Designing a minibinder against the ADP-ribose pyrophosphatase YjhB

This site poses a mixed chemical problem. A binder must supply hydrogen-bond partners to a strand edge, cover nonpolar side chains and sit beside an arginine-rich helix, all in competition with water. The target is YjhB, a NUDIX-family ADP-ribose pyrophosphatase from Rarobacter.

Target sequence: MGDDQRPSHNPGDGWVSCRCGHQHWGLHGAAGLFVIRRREEHIDVLLQHRAAWSHQGGTWGVPGGAVATGETPLQGALREAREEAGVIQGDVQVIGGLVLDHTDWRYSTFLAVVRPGRDIAAVATDAESQEMRWTPLARVASLPLLPAFAEQLPLYRAALRRALGRSLLPR

Starting binder: QLDDLEDFFEEALDKMEDGMGTIDLKGIKVKILILFYFDDDDDDDDDDDDYNRRIDERYERLVKKYR

The predicted pose of the binder on its target:
């Protein structure tokens, strides 16, 4: 391979043209990690404030990115969360996942809970994030969210109520 | 409106077989595939890699089933 152009930062970086008429990032799809932590009567979500210059910059979502060649989507989600937010795999337990299947491209979001006795600081660990923030789930909708993330929020909330019980996610 | 949509999703999730399924909702233009993972009797003895491998296996079954 020549050095005239640097290879992608990660294997699997690249755009996919989808029959939906849009391009999506990730030759093997993309994956993200929806990390929550329990508080006495509510749940916080670990959110990423995207860099202002990025695609849909200034919006909020979860850490994630392109799945690398040879990775499973879960491996990709965990790697991206470690790289972007410092999330250590052993500090969370994955409890489920949601897949947006565009036929030509998939985005997989895995739901993970901080394990009892563990602590994850909200620290931006790469230049593509302005900030990482623990945000009460009830207040997430008040932020300028990535449109797709905003559309999925009721589904994420329903999944968490089923998995963790209603007392932590009251109406 | 959000409470009604959340209730719809909760009901749909309750009907899923083996913690896997799809959700079709008017206005959603892409297929949403859902999985839940429930620990089996061996999970307390497993390390994180073995636990996550079982999630990967369920993911692959989900994608193949609803291809």
């Amino acid at each position: 391979m020549g050095d005239d152009q640097r290879p992608s930062h990660n294997p699997g970086d690249g755009w996919v043209s989808c029959r939906c008429g849009h391009q999506h990032w990730g030759l093997h799809g993309a994956a993200g990690l929806f990390v929550i932590r329990r508080r006495e009567e509510h749940i916080d979500v670990l959110l990423q404030h995207r860099a202002a210059w990025s695609h849909q910059g200034g919006t909020w979502g979860v850490p994630g990115g392109a799945v690398a060649t040879g990775e499973t989507p879960l491996q990709g989600a965990l790697r991206e969360a470690r790289e972007e937010a410092g999330v250590i795999q052993g500090d969370v337990q994955v409890i489920g996942g949601l897949v947006l299947d565009h036929t030509d491209w998939r985005y997989s979001t895995f739901l993970a809970v901080v394990r009892p006795g563990r602590d994850i600081a909200a620290v931006a660990t790469d230049a593509e994030s302005q900030e990482m923030r623990w945000t009460p789930l009830a207040r997430v909708a008040s932020l300028p969210l990535l449109p797709a993330f905003a559309e999925q929020l009721p589904l994420y909330r329903a999944a968490l109520r089923r998995a963790l019980g209603r007392s932590l996610l009251p109406r | 409106q959000l409470d009604d949509l959340e209730d719809f999703f909760e009901e749909a999730l309750d009907k899923m077989e083996d913690g896997m399924g799809t959700i079709d909702l008017k206005g959603i233009k892409v297929k949403i595939l859902i999985l839940f993972y429930f620990d089996d009797d061996d999970d307390d003895d497993d390390d994180d890699d073995d636990y996550n491998r079982r999630i990967d296996e369920r993911y692959e079954r989900l994608v193949k089933k609803y291809r």

The 67-residue binder meets the target mainly through its first helix, second strand and second helix. Residues numbered up to 67 below are the binder's, and all higher numbers are the target's. Every structure and binding effect here is computed, not measured, and may be mistaken. Each round makes one substitution in the best design so far, initially the starting binder, and is judged against it.

1. Problem: What would you expect if E6D were applied to the binder? Solution: Expect roughly unchanged binding. In the first helix, E6 lies against target R157, A158 and R171 and forms salt bridges with R157, R161 and R171. Aspartate keeps the charge but is shorter, and it holds no lasting contact. These bridges may be worth little because water competes for exposed charges. E6 stays.

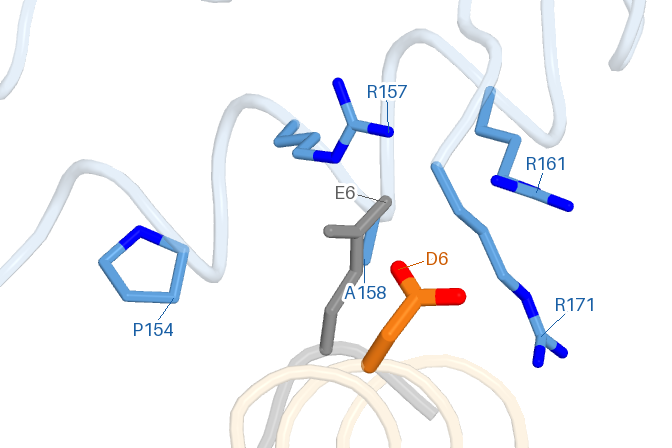
E6D near target R157, A158, R161 and R171, with the old side chain gray, the new one orange and target residues blue. Each close-up shows one of several predicted models, with close polar atoms joined by dashes; some don't hold up in repeat predictions, and the text doesn't count them.

2. Problem: Does L62R make the binder bind better? Solution: No, predicted binding is far worse. L62, in the second helix, only grazes target V99, and arginine finds no stable partner. Binder N52 and V63 also lose their contacts with target L74 and R106. Leucine may help seat this helix in a way that a charged side chain cannot. L62 stays.

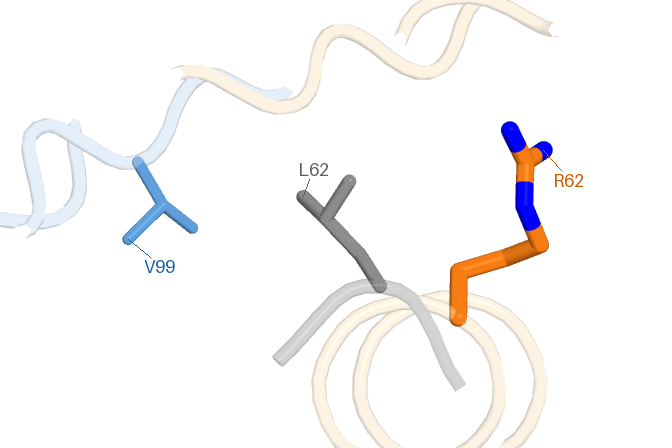
L62R beside target V99.

3. Problem: Rate Y59V: helps, hurts, or neutral? Solution: It is predicted to hurt. From the second helix, Y59 rests against target P73, V99, S108 and F110 and hydrogen-bonds to S108. Valine merely brushes V99 and F110. It probably leaves this patch underfilled, though the round cannot separate the loss of the ring from that of the hydroxyl. Y59 stays.

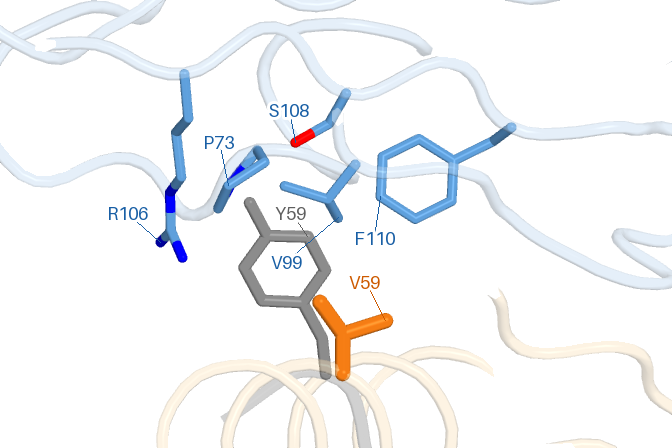
Y59V among target P73, V99, S108 and F110.

4. Problem: How would I32E change the binder's engagement with the target? Solution: It weakens engagement in the model. I32, on the second strand, covers target L100 and L155. Glutamate gives up both contacts, and the binder shifts, with residue 32 now making a backbone hydrogen bond to target D101. Placing a charge beside leucines is the likely cost. I32 stays.

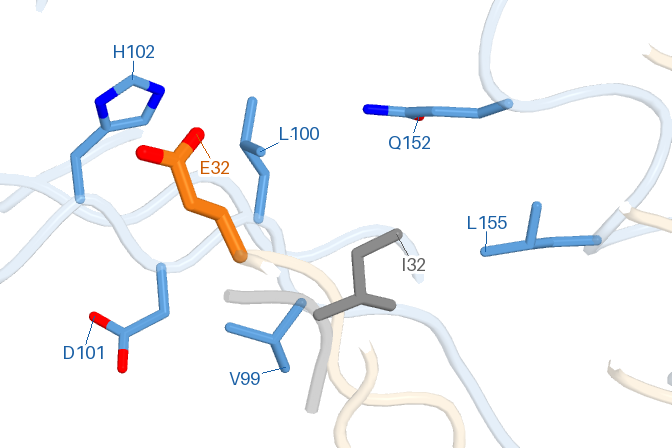
I32E near target L100, D101 and L155.

5. Problem: Is the E10D variant a gain or a loss for binding? Solution: Seemingly neither; the prediction is a wash. E10, in the first helix, leans on target A158 and R161 and forms a salt bridge with R161. The shorter aspartate only skims them. As in round 1, a bridge to this arginine-rich helix appears individually dispensable. E10 stays.

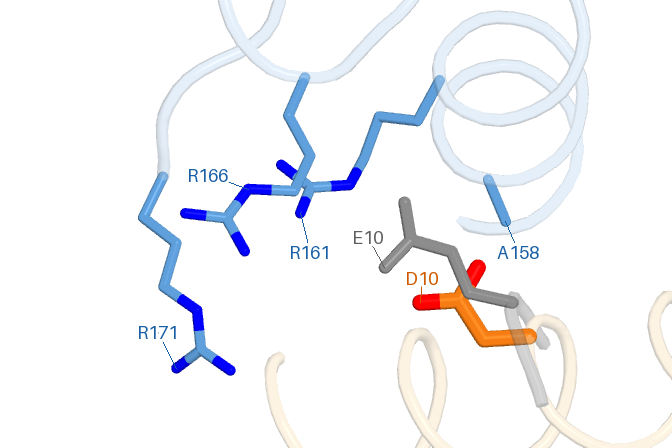
E10D near target A158 and R161.

6. Problem: What would you expect from V63R? Solution: Expect much weaker binding. V63, late in the second helix, nestles against target R106. Arginine replaces that contact with one positive charge close to another, and binder N52 and I55 lose touch with target L74. Repulsion that unsettles the helix is a plausible explanation. V63 stays.

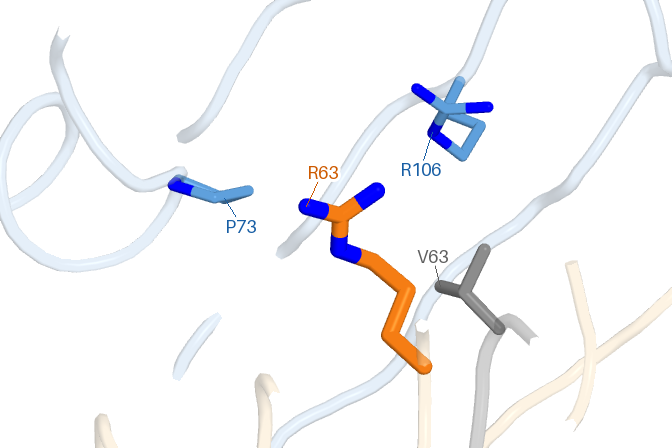
V63R near target P73 and R106.

7. Problem: Does N52H improve binding? Solution: No, predicted binding stays about the same. Asparagine and histidine both lie against target L74 from the second helix, although binder D56 loses its own contact with that leucine. The position seems to accept either polar side chain. N52 stays.

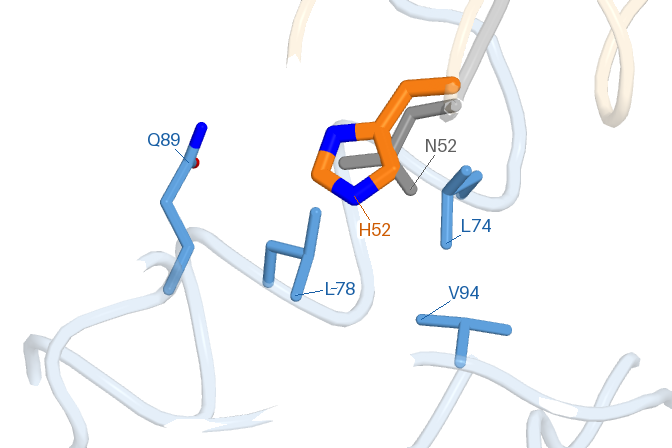
N52H near target L74, L78 and Q89.

8. Problem: Does D39H help, hurt, or do neither? Solution: It is predicted to be neutral. Residue 39 sits in a loop after the second strand, and neither side chain makes lasting contact with the target. Removing this negative charge therefore probably matters little to the interface. D39 stays.

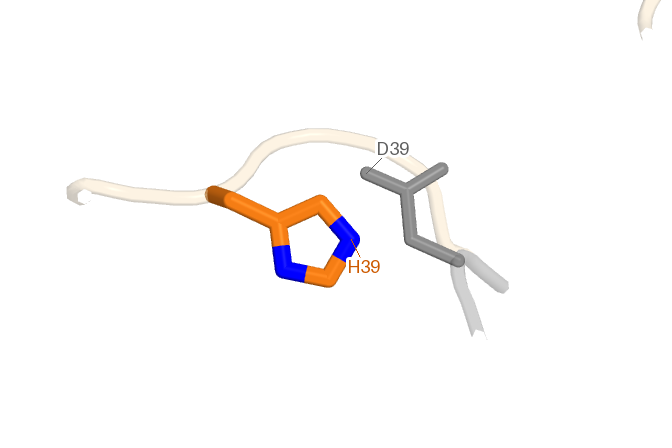
D39H, with the old binder laid onto the new pose and no target residue close enough to draw.

9. Problem: How would L33A change engagement? Solution: It weakens predicted engagement. On the second strand, L33 makes a backbone hydrogen bond with target V99 while its side chain touches V99 and D101. Alanine keeps the bond but loses the side-chain contacts, suggesting that strand pairing benefits from nonpolar bulk alongside it. L33 stays.

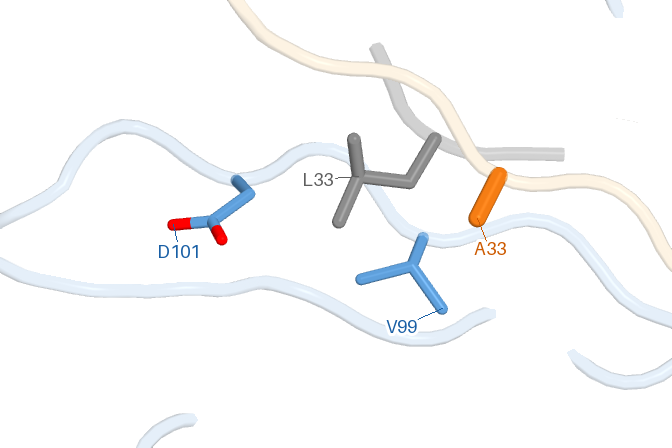
L33A beside target V99 and D101.

10. Problem: Is V30I a gain or a loss? Solution: Apparently a wash, as modelled. V30, in the loop before the second strand, contacts target L100 and H102. Isoleucine keeps L100 and trades H102 for L155. Both side chains are branched and nonpolar, and they seem to serve equally well. V30 stays.

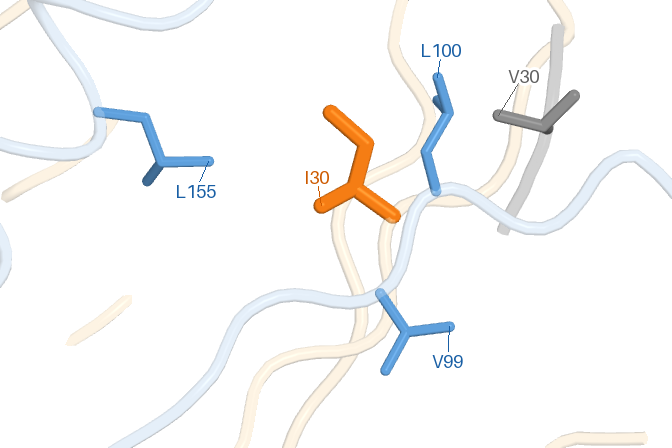
V30I near target L100 and L155, with the old binder laid onto the new pose.

11. Problem: What would you expect if L13I were applied? Solution: Expect little change in binding. L13, in the first helix, covers target A158 and A159 and has a backbone hydrogen bond to R162. Isoleucine still covers the alanines and rests against R162 without that bond. Similar nonpolar volume is probably enough here. L13 stays.

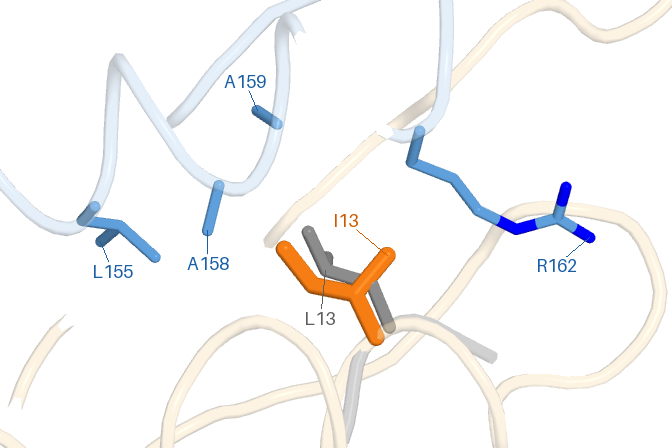
L13I near target A158, A159 and R162.

12. Problem: Does Y51F make the binder bind better? Solution: No, it is predicted to bind worse. Y51, in the second helix, lies against target Q93 and hydrogen-bonds to the backbone of V94. Phenylalanine touches both residues but cannot make that bond. Since only the hydroxyl is removed, its bond is the likely source of tyrosine's advantage. Y51 stays.

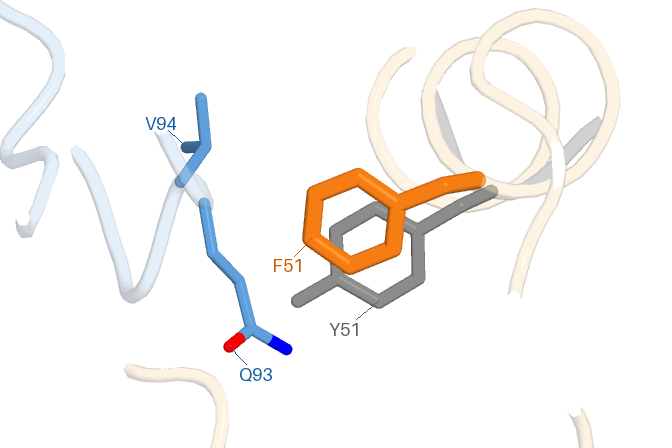
Y51F beside target Q93 and V94.

13. Problem: Rate L35F: helps, hurts, or neutral? Solution: It is predicted to help. L35, on the second strand, engages the target only through a backbone hydrogen bond with G97. Phenylalanine keeps that bond and adds contact with G96, G97 and F110, while binder I55 also reaches F110. Glycines have no side chains, so they probably leave room that a flat ring can fill. This appears to outweigh the loss of binder D14's salt bridge to R162 and binder I32's contact with L155. L35F is carried forward into the best design so far.

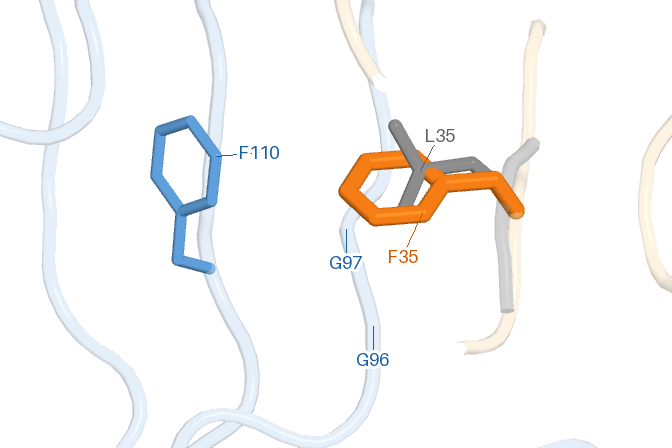
L35F beside target G96, G97 and F110.

14. Problem: How would Y37W change engagement in the design carrying F35? Solution: It weakens engagement in the model. At the end of the second strand, tyrosine and tryptophan both make a backbone hydrogen bond with target I95, and binder D14 even regains its bridge to R162. The contacts do not explain the decline. Y37 stays.

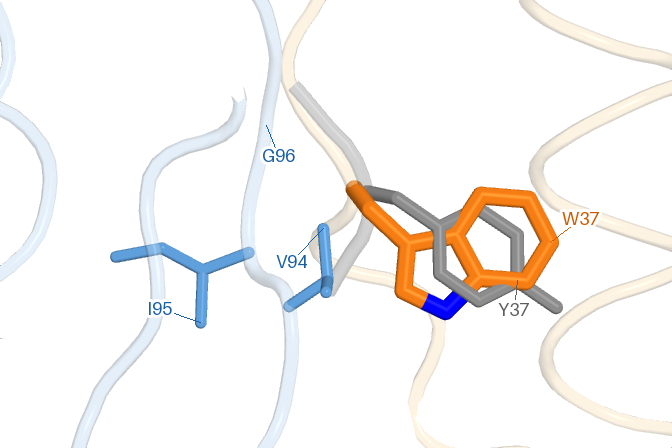
Y37W near target V94, I95 and G96.

15. Problem: Is F36H a gain or a loss? Solution: Seemingly neither, by the prediction. F36, on the second strand, touches target A159 and R162, whereas histidine holds no lasting contact. Binder K31 and L33 also lose their backbone bonds to the target. New contacts from binder D14 and M16 to R162, and from I28 to L100, may compensate, but the tie is not clearly explained. F36 stays.

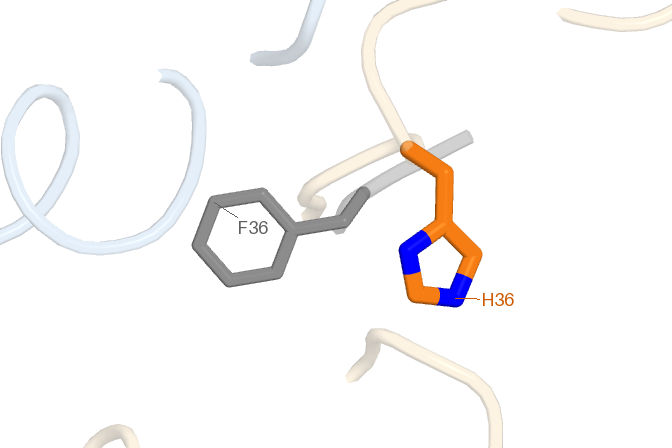
F36H, with the old binder laid onto the new pose and no target residue close enough to draw.

16. Problem: What would you expect from F9Y? Solution: Expect stronger binding, probably. In the first helix, either ring sits against target P154 and L155, and the added hydroxyl shows no hydrogen bond to the target. Binder I34 gains contact with target L98, which may reflect better seating, but the contacts leave the cause uncertain. F9Y joins L35F in the best design so far.

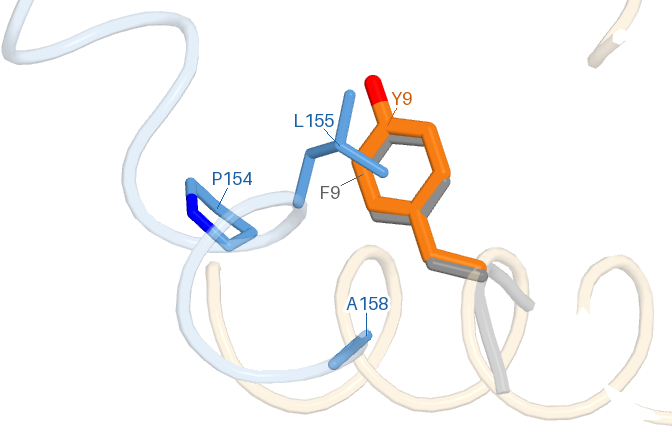
F9Y near target P154, L155 and A158.

17. Problem: Does L33R improve binding? Solution: No, predicted binding is worse. Arginine keeps the strand's backbone bond to target V99 and gains a salt bridge with D101, but it loses leucine's side-chain contact with V99 and approaches the positive R106. Alanine also gave up that contact in round 9, so nonpolar cover for V99 seems to be what matters. L33 stays.

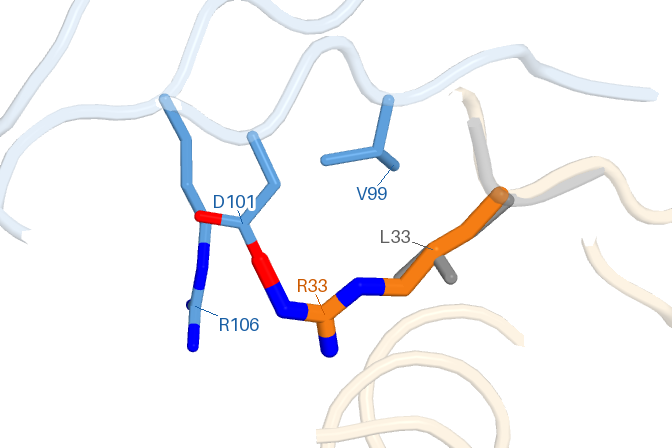
L33R near target V99, D101 and R106.

18. Problem: Does L62Q help, hurt, or do neither? Solution: It is predicted to hurt badly. Glutamine loses leucine's faint contact with target V99, while binder F38 loses touch with A163 and Y51 loses a hydrogen bond to Q93. Glutamine is uncharged, so charge alone cannot explain both this result and round 2. L62 may support the binder's own fold or hold the second helix in place, which its sparse target contacts would not reveal. L62 stays.

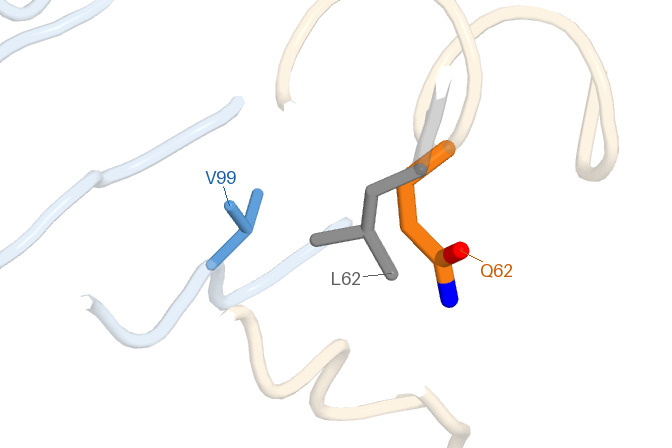
L62Q beside target V99.

The best design overall carries F9Y+L35F. It is predicted to bind far better than the starting binder, and its interface is modelled with confidence.

Final binder: QLDDLEDFYEEALDKMEDGMGTIDLKGIKVKILIFFYFDDDDDDDDDDDDYNRRIDERYERLVKKYR

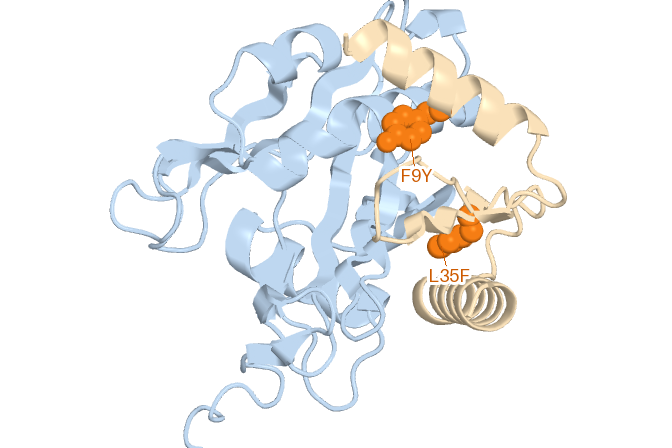
The final complex, with the target pale blue, the binder pale orange and the side chains that differ from the start as orange spheres.

For this target, the predictions favor a binder strand paired with target I95, G97, V99 and D101 and backed by well-fitted side chains. They prefer phenylalanine at 35 over the target's glycines and F110, leucine at 33 against V99, isoleucine over glutamate at 32, and tyrosine over tryptophan at 37. In the second helix, they favor tyrosine at 51 to reach the V94 backbone, tyrosine at 59 to fill the patch around S108, and nonpolar residues at 62 and 63. In the first helix, they favor tyrosine at 9 against P154 and L155.

Positions 6, 10, 13, 30, 36, 39 and 52 each tolerate the one alternative tried, with little predicted change. The changes to avoid, by these predictions, are shrinking 33 or 59, removing the hydroxyl at 51, making 62 polar, and placing a positive charge near target R106.